# Reading a Binding Site Around a Lone Arginine

What should a small protein place against an arginine that is the only charged residue in an otherwise greasy and polar patch? That arginine belongs to the copper amine oxidase-like N-terminal domain-containing protein from Paenibacillus, the target here. Around it lie leucines, an isoleucine, prolines, a phenylalanine, a serine and a glutamine, mostly in loops.

Target sequence: MTVIINGGRTFPNVTQAYRVPFRPGLTIYQALAETGAVRFNFNGQIVSVSGVPIGGRTTYQLQLNGRVIPASLLSFPVQRNDSVALVLIFNPILREEEGELAYEQDFLGSSSEQD

The binder is a 94-residue helical miniprotein.

Starting binder sequence: QEEKELIRALARIRMEVEAKKNNEEINEEEVEEEAEIMIKYLSPEQRSFLMELAKKFEKAKSKKEKEELYEEMDAIFEILEDLAERKEEEERQQ

This is the structural model for those sequences.
Amino acid sequence: MTVIINGGRTFPNVTQAYRVPFRPGLTIYQALAETGAVRFNFNGQIVSVSGVPIGGRTTYQLQLNGRVIPASLLSFPVQRNDSVALVLIFNPILREEEGELAYEQDFLGSSSEQD
Amino acid sequence: QEEKELIRALARIRMEVEAKKNNEEINEEEVEEEAEIMIKYLSPEQRSFLMELAKKFEKAKSKKEKEELYEEMDAIFEILEDLAERKEEEERQQ
């Protein structure tokens, strides 16, 4: 099965495809973890993708075979030829004009989770 | 078998919710057809996941808990509809 990291325009250097060996019962979570590119916290939430911290203005979209799915399906088993994607999304909407460094803490992220 | 009956029950629940939203009647043939597609294309592990989801749905007591389980169920059905479409297309092309 295949895992695709798509960094979009903001993180083009992390865009990469990974081959993950299929086994019966392999979940989306396990497939992402086996790439070595995705870090999870103790609650099973994604906190980093290819070194890019998740949080604040950087979020992700999870896809199975091109269909957007909720993160609550990380435990869903895949099939042999499935493709799982993480698409990184950077939202500059919380711009500095709303307040000088207003949401700066969102950009700095929860440093304890990113490391 | 029990798996088929549980999957049929989930398909019915989904269709009942959609019919109620649209003020429409449930079509039993559509429920059966949906269940047959799911059984045909699901892996054993995916069927087990869906069966566990069905059991949780039956045991859920709060409206919030049922809504969360419904969202998971609905997303899985959409995945399966996409899968079924691809598999049927592959069979036509041999």

The claims about binding rest on interface scores from predicted structures; the shapes and the outcomes are computed, not measured.

In the starting model, the binder's helix 4 meets the target's Arg67 with Glu78 and Asp82, both in salt bridges. Nearby, Ile79 packs against the target's Leu64, Ile69 and Phe76, Ile76 against Leu73 and Phe76, and Ala75 against Pro70. Helix 3 brings Gln46 and Phe49 to the stretch from Leu73 to Gln79. This design is the first reference, and each step is compared with the best design so far.

## The Gln79 edge

What happens if the binder's edge turns greasier, with Tyr41 to Leu on helix 2 and Gln46 to Val on helix 3? The pair is predicted to impair binding, and the reference stays. Tyr41 gives a backbone hydrogen bond to the target's Gln79, which is absent with Leu41. Gln46 packs on Phe76, Pro77 and Gln79 and hydrogen-bonds to Gln79 and to the backbone of Pro77; Val46 keeps only the packing on Phe76 and Pro77. Probably the lost polar contacts matter, though the pair can't be split.

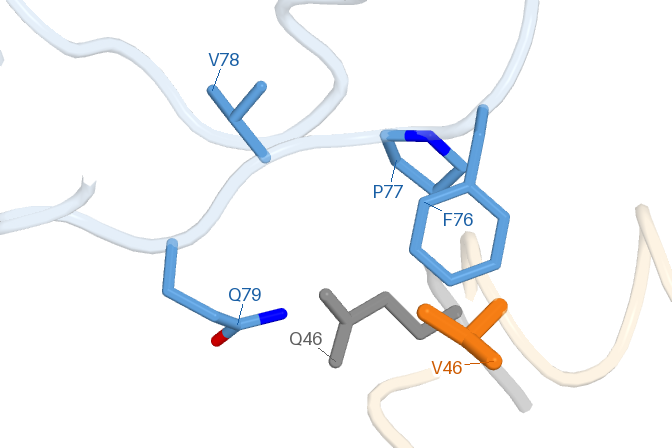
Gln46 to Val, with the old side chain in gray, the new one in orange and the target's Phe76, Pro77, Val78 and Gln79 in blue. The close-ups each come from a single predicted structure, whose polar contacts are dashed; some don't hold up in repeat predictions, and the text doesn't count them.

## Helix 4 over Pro70, Ser72 and Leu73

Can helix 4 take a shorter polar residue and a reshaped greasy one, Glu72 to Ser with Ile76 to Leu? The modelled interface holds level, so the reference stays. Ser72 of the binder trades packing on the target's Ser72 and Leu73 for a hydrogen bond to that Ser72. Leu76 still packs on Phe76 but loses Leu73. Perhaps the new bond offsets the lost packing.

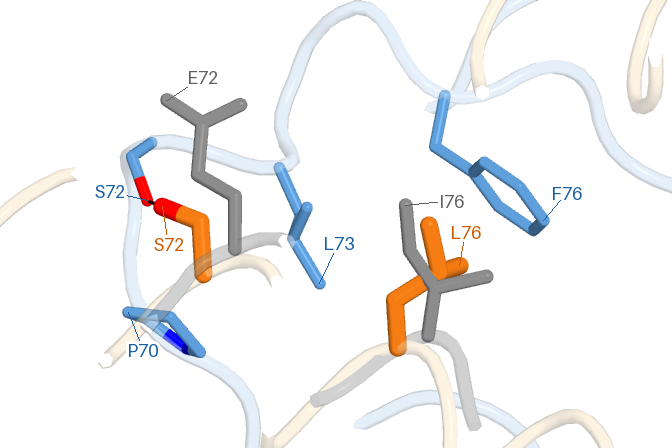
Glu72 to Ser and Ile76 to Leu, beside the target's Pro70, Ser72, Leu73 and Phe76.

What if a small residue becomes a long, charged one, Ala75 to Arg, along with Lys87 to Arg? This pair underperforms badly in silico, and the reference stays. Ala75 packs on the target's Pro70, while Lys87 only grazes Gln79. With both arginines, the model no longer settles on a trustworthy arrangement. The bulk and charge at 75 are the likelier problem, since Lys87 to Arg keeps its charge, but the step doesn't separate them.

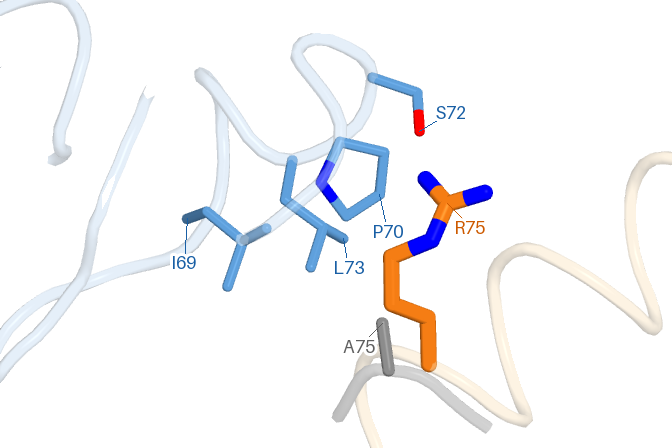
Ala75 to Arg laid onto the reference's pose, near the target's Ile69, Pro70, Ser72 and Leu73.

## Helix 4 facing Arg67 and Leu64

Now to the arginine itself: what if Glu78 to Leu gives up a salt bridge, while Ile79 to Leu reshapes its neighbor? The modelled interface improves, and this double variant becomes the reference. Leu78 still packs on the target's Arg67. Leu79 packs on Leu64, Arg67 and Ile69, though no longer on Phe76. The binder's Asp82 keeps its salt bridge with Arg67, which may be why a greasy neighbor is affordable. Which leucine helps more is unknown.

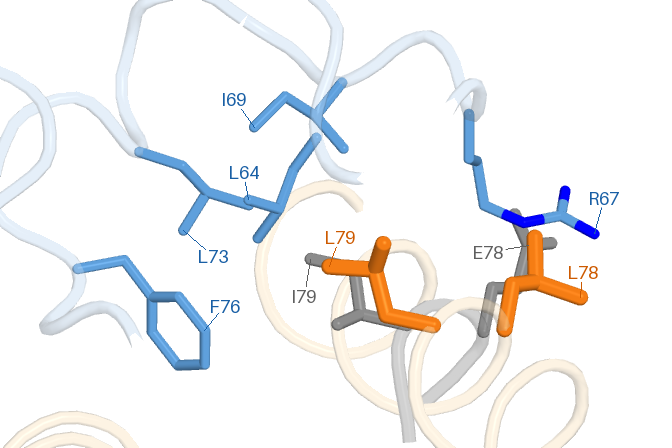
Glu78 to Leu and Ile79 to Leu, with the target's Leu64, Arg67, Ile69, Leu73 and Phe76.

Would acid serve at 79 instead, with Leu79 to Asp joined by Glu45 to Ser on helix 3? The predicted effect is strongly negative, and the reference stands. Leu79 packs on Leu64, Arg67 and Ile69; Glu45 packs on the target's Pro24, Gly25 and Pro77. No dependable pose survives the two replacements. A charge facing Leu64 and Ile69 is a plausible cause, despite Arg67 nearby, but Glu45 to Ser may contribute.

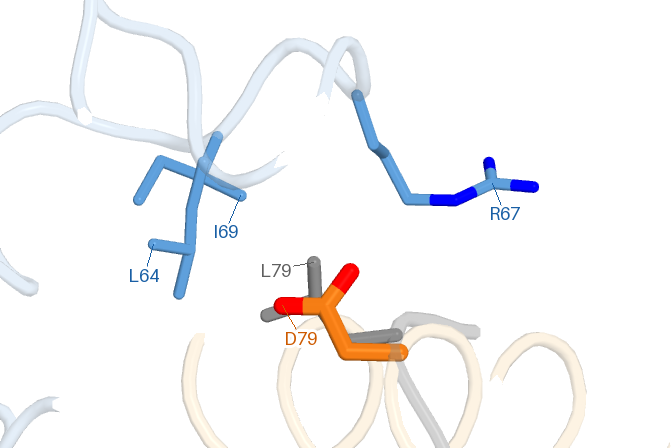
Leu79 to Asp laid onto the reference's pose, near the target's Leu64, Arg67 and Ile69.

How much does size matter at 78, if Leu78 to Val trims the side chain? The replacement is predicted to leave binding about where it was, and the reference is kept. Val78 still packs on the target's Arg67. Nearby, Ala75 gains packing on Ile69 as Leu79 loses it. Both side chains are greasy, which probably suffices here.

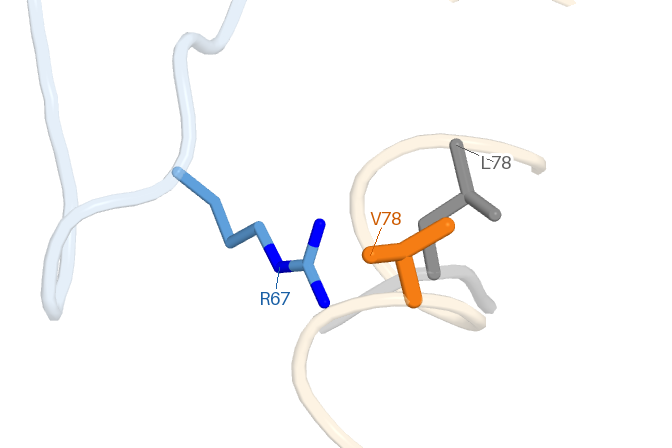
Leu78 to Val, with the target's Arg67.

## Helix 3 and the loop before it

Phe76 and Pro77 of the target look like good company for an aromatic ring, so what does Gln46 to Phe do? It is predicted to impair binding severely, and the reference remains. Gln46 combines packing with hydrogen bonds to Gln79 and the Pro77 backbone. Phenylalanine's side chain can't form such bonds, a likely reason that the model loses its confident placement.

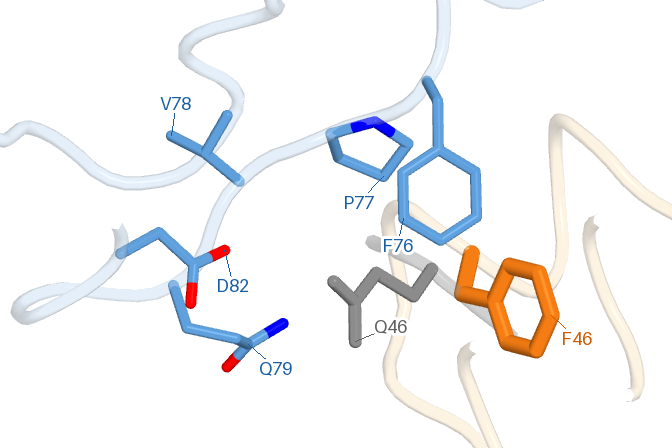
Gln46 to Phe, with the target's Phe76, Pro77, Val78, Gln79 and Asp82.

Can a residue that touches nothing on the target matter, as in Lys55 to Glu on helix 3? It outperforms the reference in silico and takes its place. Neither Lys55 nor Glu55 has a steady target contact, so the contacts leave the gain unexplained.

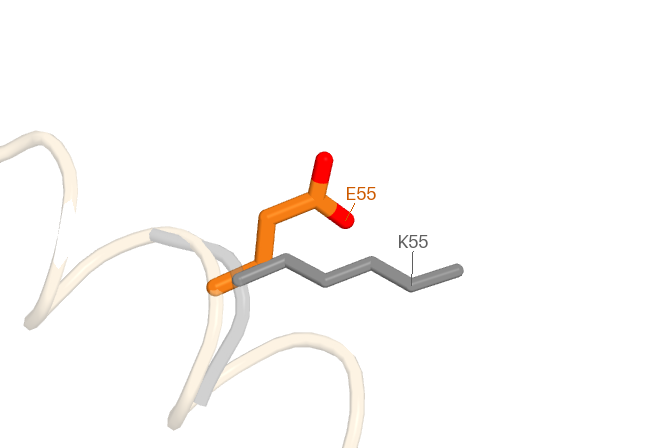
Lys55 to Glu, where no target residue is close enough to be drawn.

And in the loop before helix 3, what about Leu42 to Tyr? The modelled interface deteriorates sharply, so the reference stays. Leu42 has no steady target contact, and Tyr42 merely brushes Gln79. That slight touch doesn't account for so large a loss.

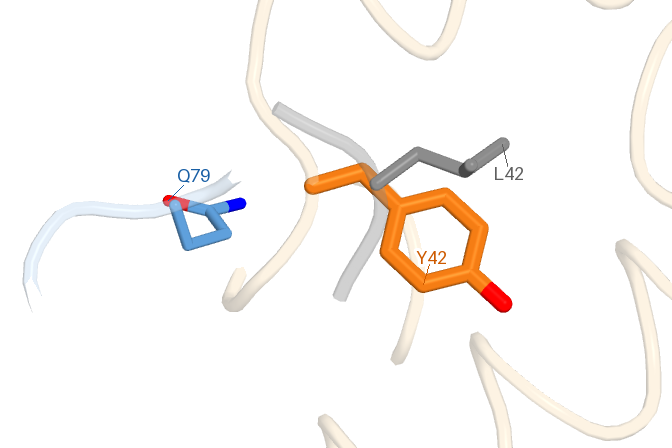
Leu42 to Tyr, with the target's Gln79.

Does the same tyrosine fare differently beside a smaller helix 1 residue, Leu42 to Tyr with Ile13 to Val? The predicted effect is again strongly negative, and the reference is unchanged. Tyr42 now packs on the target's Phe76, while residue 13 lacks a steady target contact before and after. Even a new aromatic contact comes with a loss, which the interface doesn't explain.

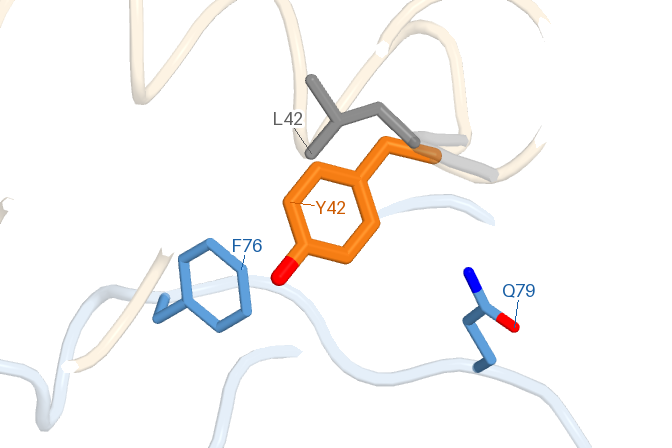
Leu42 to Tyr in the variant that also carries Ile13 to Val, with the target's Phe76 and Gln79.

## Helix 4 from Glu72 to Leu79

Is the polar end of Glu72 needed, or will Glu72 to Ala do? Predicted binding is essentially unchanged, and the reference stays. Glu72 hydrogen-bonds to the target's Ser72 and packs on Ser72 and Leu73; Ala72 keeps only the packing on Leu73. That hydrogen bond therefore seems dispensable in the model.

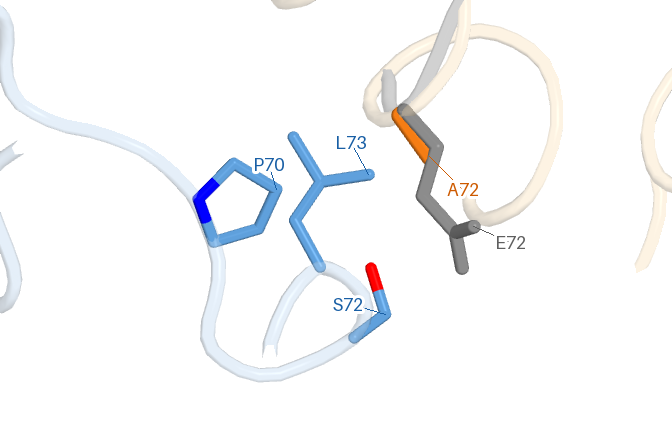
Glu72 to Ala, with the target's Pro70, Ser72 and Leu73.

What if Ile76 to Thr keeps a branched side chain but adds polarity? It is predicted to diminish binding greatly, and the reference holds. Ile76 packs on Leu73 and Phe76, whereas Thr76 reaches only Phe76. Ala75 gains packing on Pro70 and Leu73, and Leu79 on Phe76, but Glu72 loses its contacts with the target's Ser72. A polar group probably suits this greasy spot poorly.

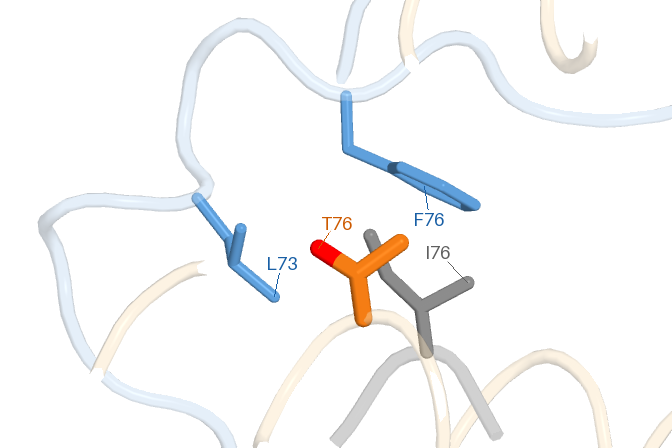
Ile76 to Thr, with the target's Leu73 and Phe76.

Then what of staying greasy throughout, with Ile76 to Leu and Leu78 to Ile? The pair underperforms the reference by a wide margin in silico and isn't carried forward. Leu76 keeps Phe76 but loses Leu73; Ile78 still packs on Arg67. Ile76 to Leu shows the same contact change in the earlier step with Glu72 to Ser, where binding is predicted to hold level, so the contacts don't explain this drop.

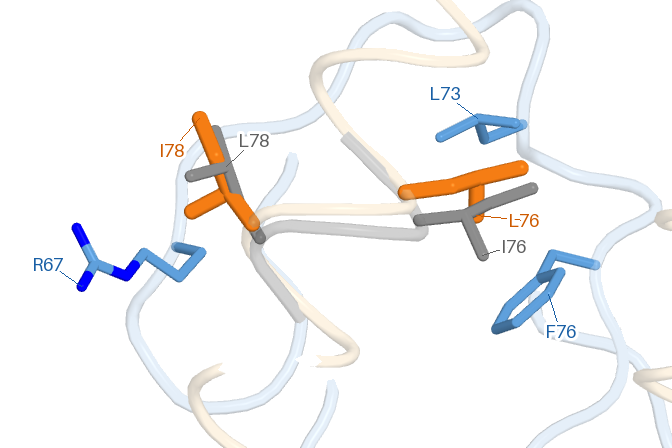
Ile76 to Leu and Leu78 to Ile, with the target's Arg67, Leu73 and Phe76.

Could a positive charge fit at 76, with Ile76 to Lys beside Glu71 to Ala? The modelled interface deteriorates drastically, leaving the reference in place. Glu71 only grazes Pro70, while Ile76 packs on Leu73 and Phe76. The variant has no reliable pose. Lysine's charge against those greasy residues is the likelier culprit, though the two replacements come together.

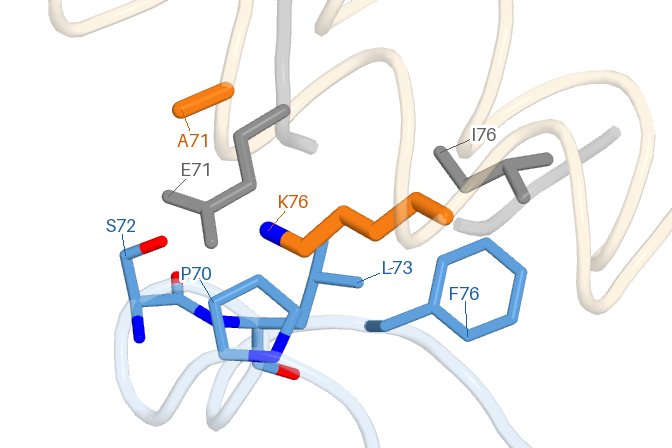
Ile76 to Lys and Glu71 to Ala laid onto the reference's pose, near the target's Pro70, Ser72, Leu73 and Phe76.

Is a flexible greasy chain as good at 79, with Leu79 to Met alongside Glu72 to Gln? This pair is predicted to impair binding, so the reference stays. Gln72 retains the contacts of Glu72. Met79 keeps Leu64 and gains Phe76 but gives up Arg67 and Ile69. That shift may matter, yet the pair leaves the cause open.

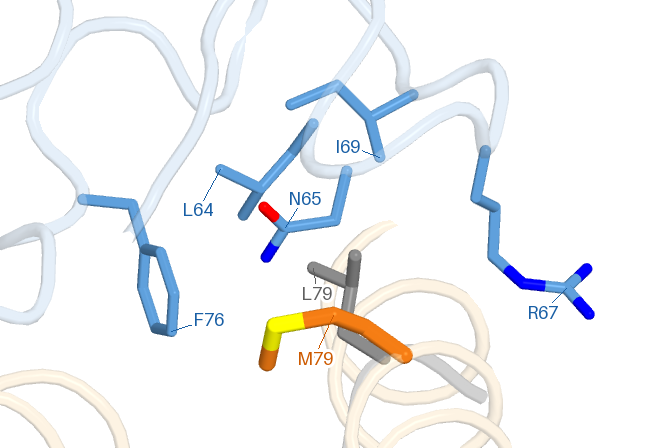
Leu79 to Met, with the target's Leu64, Asn65, Arg67, Ile69 and Phe76.

## Gln46 and Ala75, side by side

Can small polar residues stand in on both helices, with Gln46 to Thr and Glu72 to Thr? The predicted effect is strongly negative, and the reference is retained. Thr72 keeps the contacts of Glu72, but Thr46 packs only on Phe76, and Tyr41's backbone bond to Gln79 disappears. Ala75 and Leu79 gain some packing. Threonine's shorter reach at 46 is a plausible reason, not an isolated one.

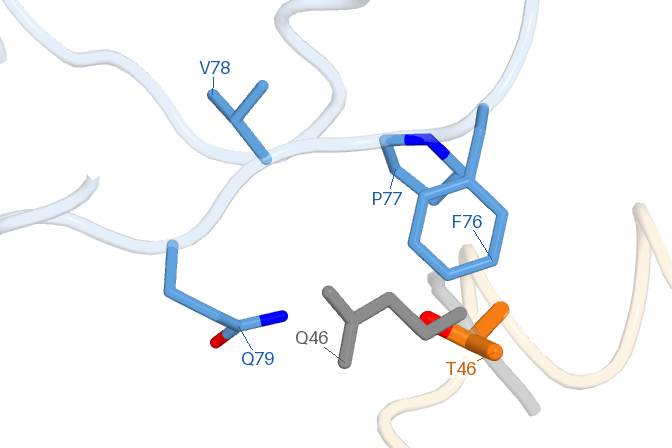
Gln46 to Thr, with the target's Phe76, Pro77, Val78 and Gln79.

Ala75 lies lightly against Arg67, Ile69, Pro70 and Leu73, so would Ala75 to Tyr make better use of them? It underperforms in silico, and the reference stays. Tyr75 does pack on Ile69, Pro70 and Leu73, so more contact isn't enough. Its bulk is probably poorly accommodated.

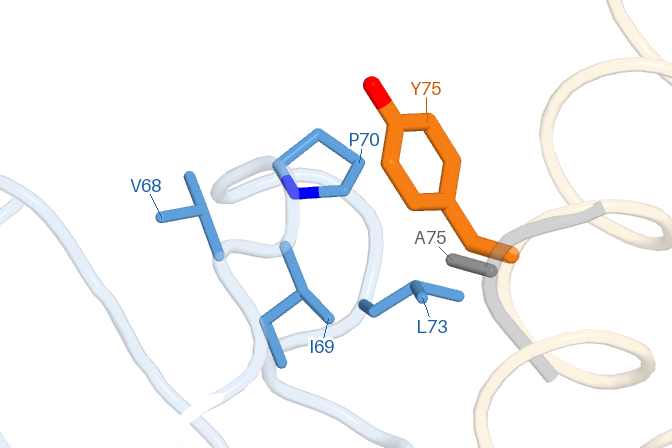
Ala75 to Tyr, with the target's Val68, Ile69, Pro70 and Leu73.

How close a mimic of glutamine will do, if Gln46 to His keeps a ring that can hydrogen-bond? The replacement is predicted to impair binding severely, and the reference remains. His46 keeps the packing and the bond to the Pro77 backbone but loses the one to Gln79. Tyr41's backbone bond to Gln79 goes too, as do Glu72's contacts with the target's Ser72. A different side-chain shape may disturb the wider fit.

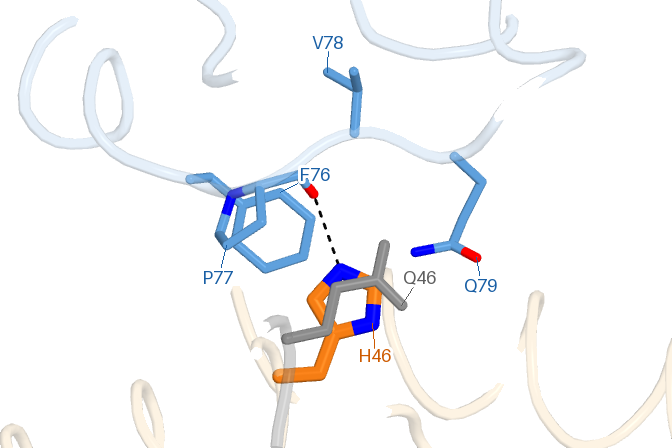
Gln46 to His, with the target's Phe76, Pro77, Val78 and Gln79.

And if the shape stays but a charge arrives, as in Gln46 to Glu with Glu71 to Gln? The modelled interface deteriorates markedly, and the reference is kept. Glu46 holds its packing and its hydrogen bond to Gln79 but loses the one to the Pro77 backbone. It also sits near the target's Asp82, so repulsion between like charges is a likely factor. Gln71 loses only a faint touch on Pro70.

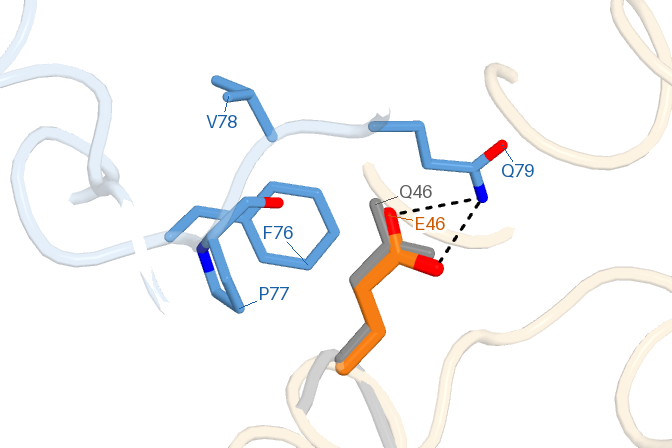
Gln46 to Glu, with the target's Phe76, Pro77, Val78 and Gln79.

## The whole interface

The overall best is the reference with Glu78 to Leu, Ile79 to Leu and Lys55 to Glu. It is predicted to bind far better than the starting design.

Final binder sequence: QEEKELIRALARIRMEVEAKKNNEEINEEEVEEEAEIMIKYLSPEQRSFLMELAEKFEKAKSKKEKEELYEEMDAIFLLLEDLAERKEEEERQQ

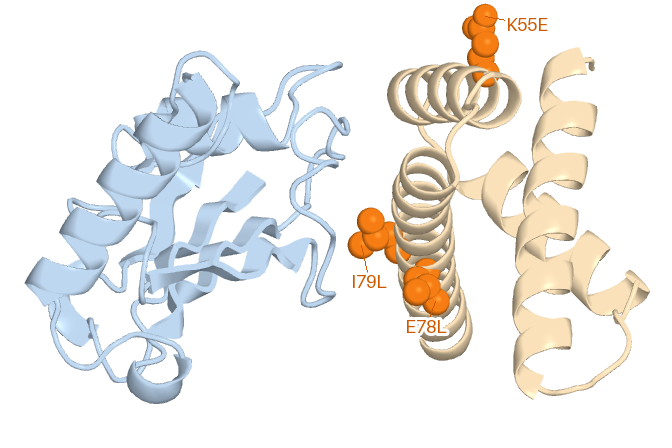
The whole final complex, with the target in pale blue, the binder in pale orange and the side chains that differ from the start as orange spheres.

What does this target want from a binder? The predictions favor glutamine at 46, where it packs and hydrogen-bonds at once. Every replacement tried there loses, and Phe and His do so alone.

At 76 they favor a greasy side chain, best kept as isoleucine: threonine alone fails, lysine fails in a pair, and leucine gives mixed results in pairs. At 79, leucine is the best supported, while Asp and Met lose only in company. At 78, leucine and valine do equally well against Arg67, with the binder's Asp82 supplying the salt bridge; that aspartate is never varied.

Position 75 favors small alanine over tyrosine, and probably over arginine. Position 72 is forgiving, since alanine matches glutamate. Away from direct contact, the predictions favor Glu55 and keeping Leu42, for reasons the interface doesn't reveal. What to avoid is charge or bulk pressed against the greasy surface, and any trade of Gln46's paired roles for packing alone.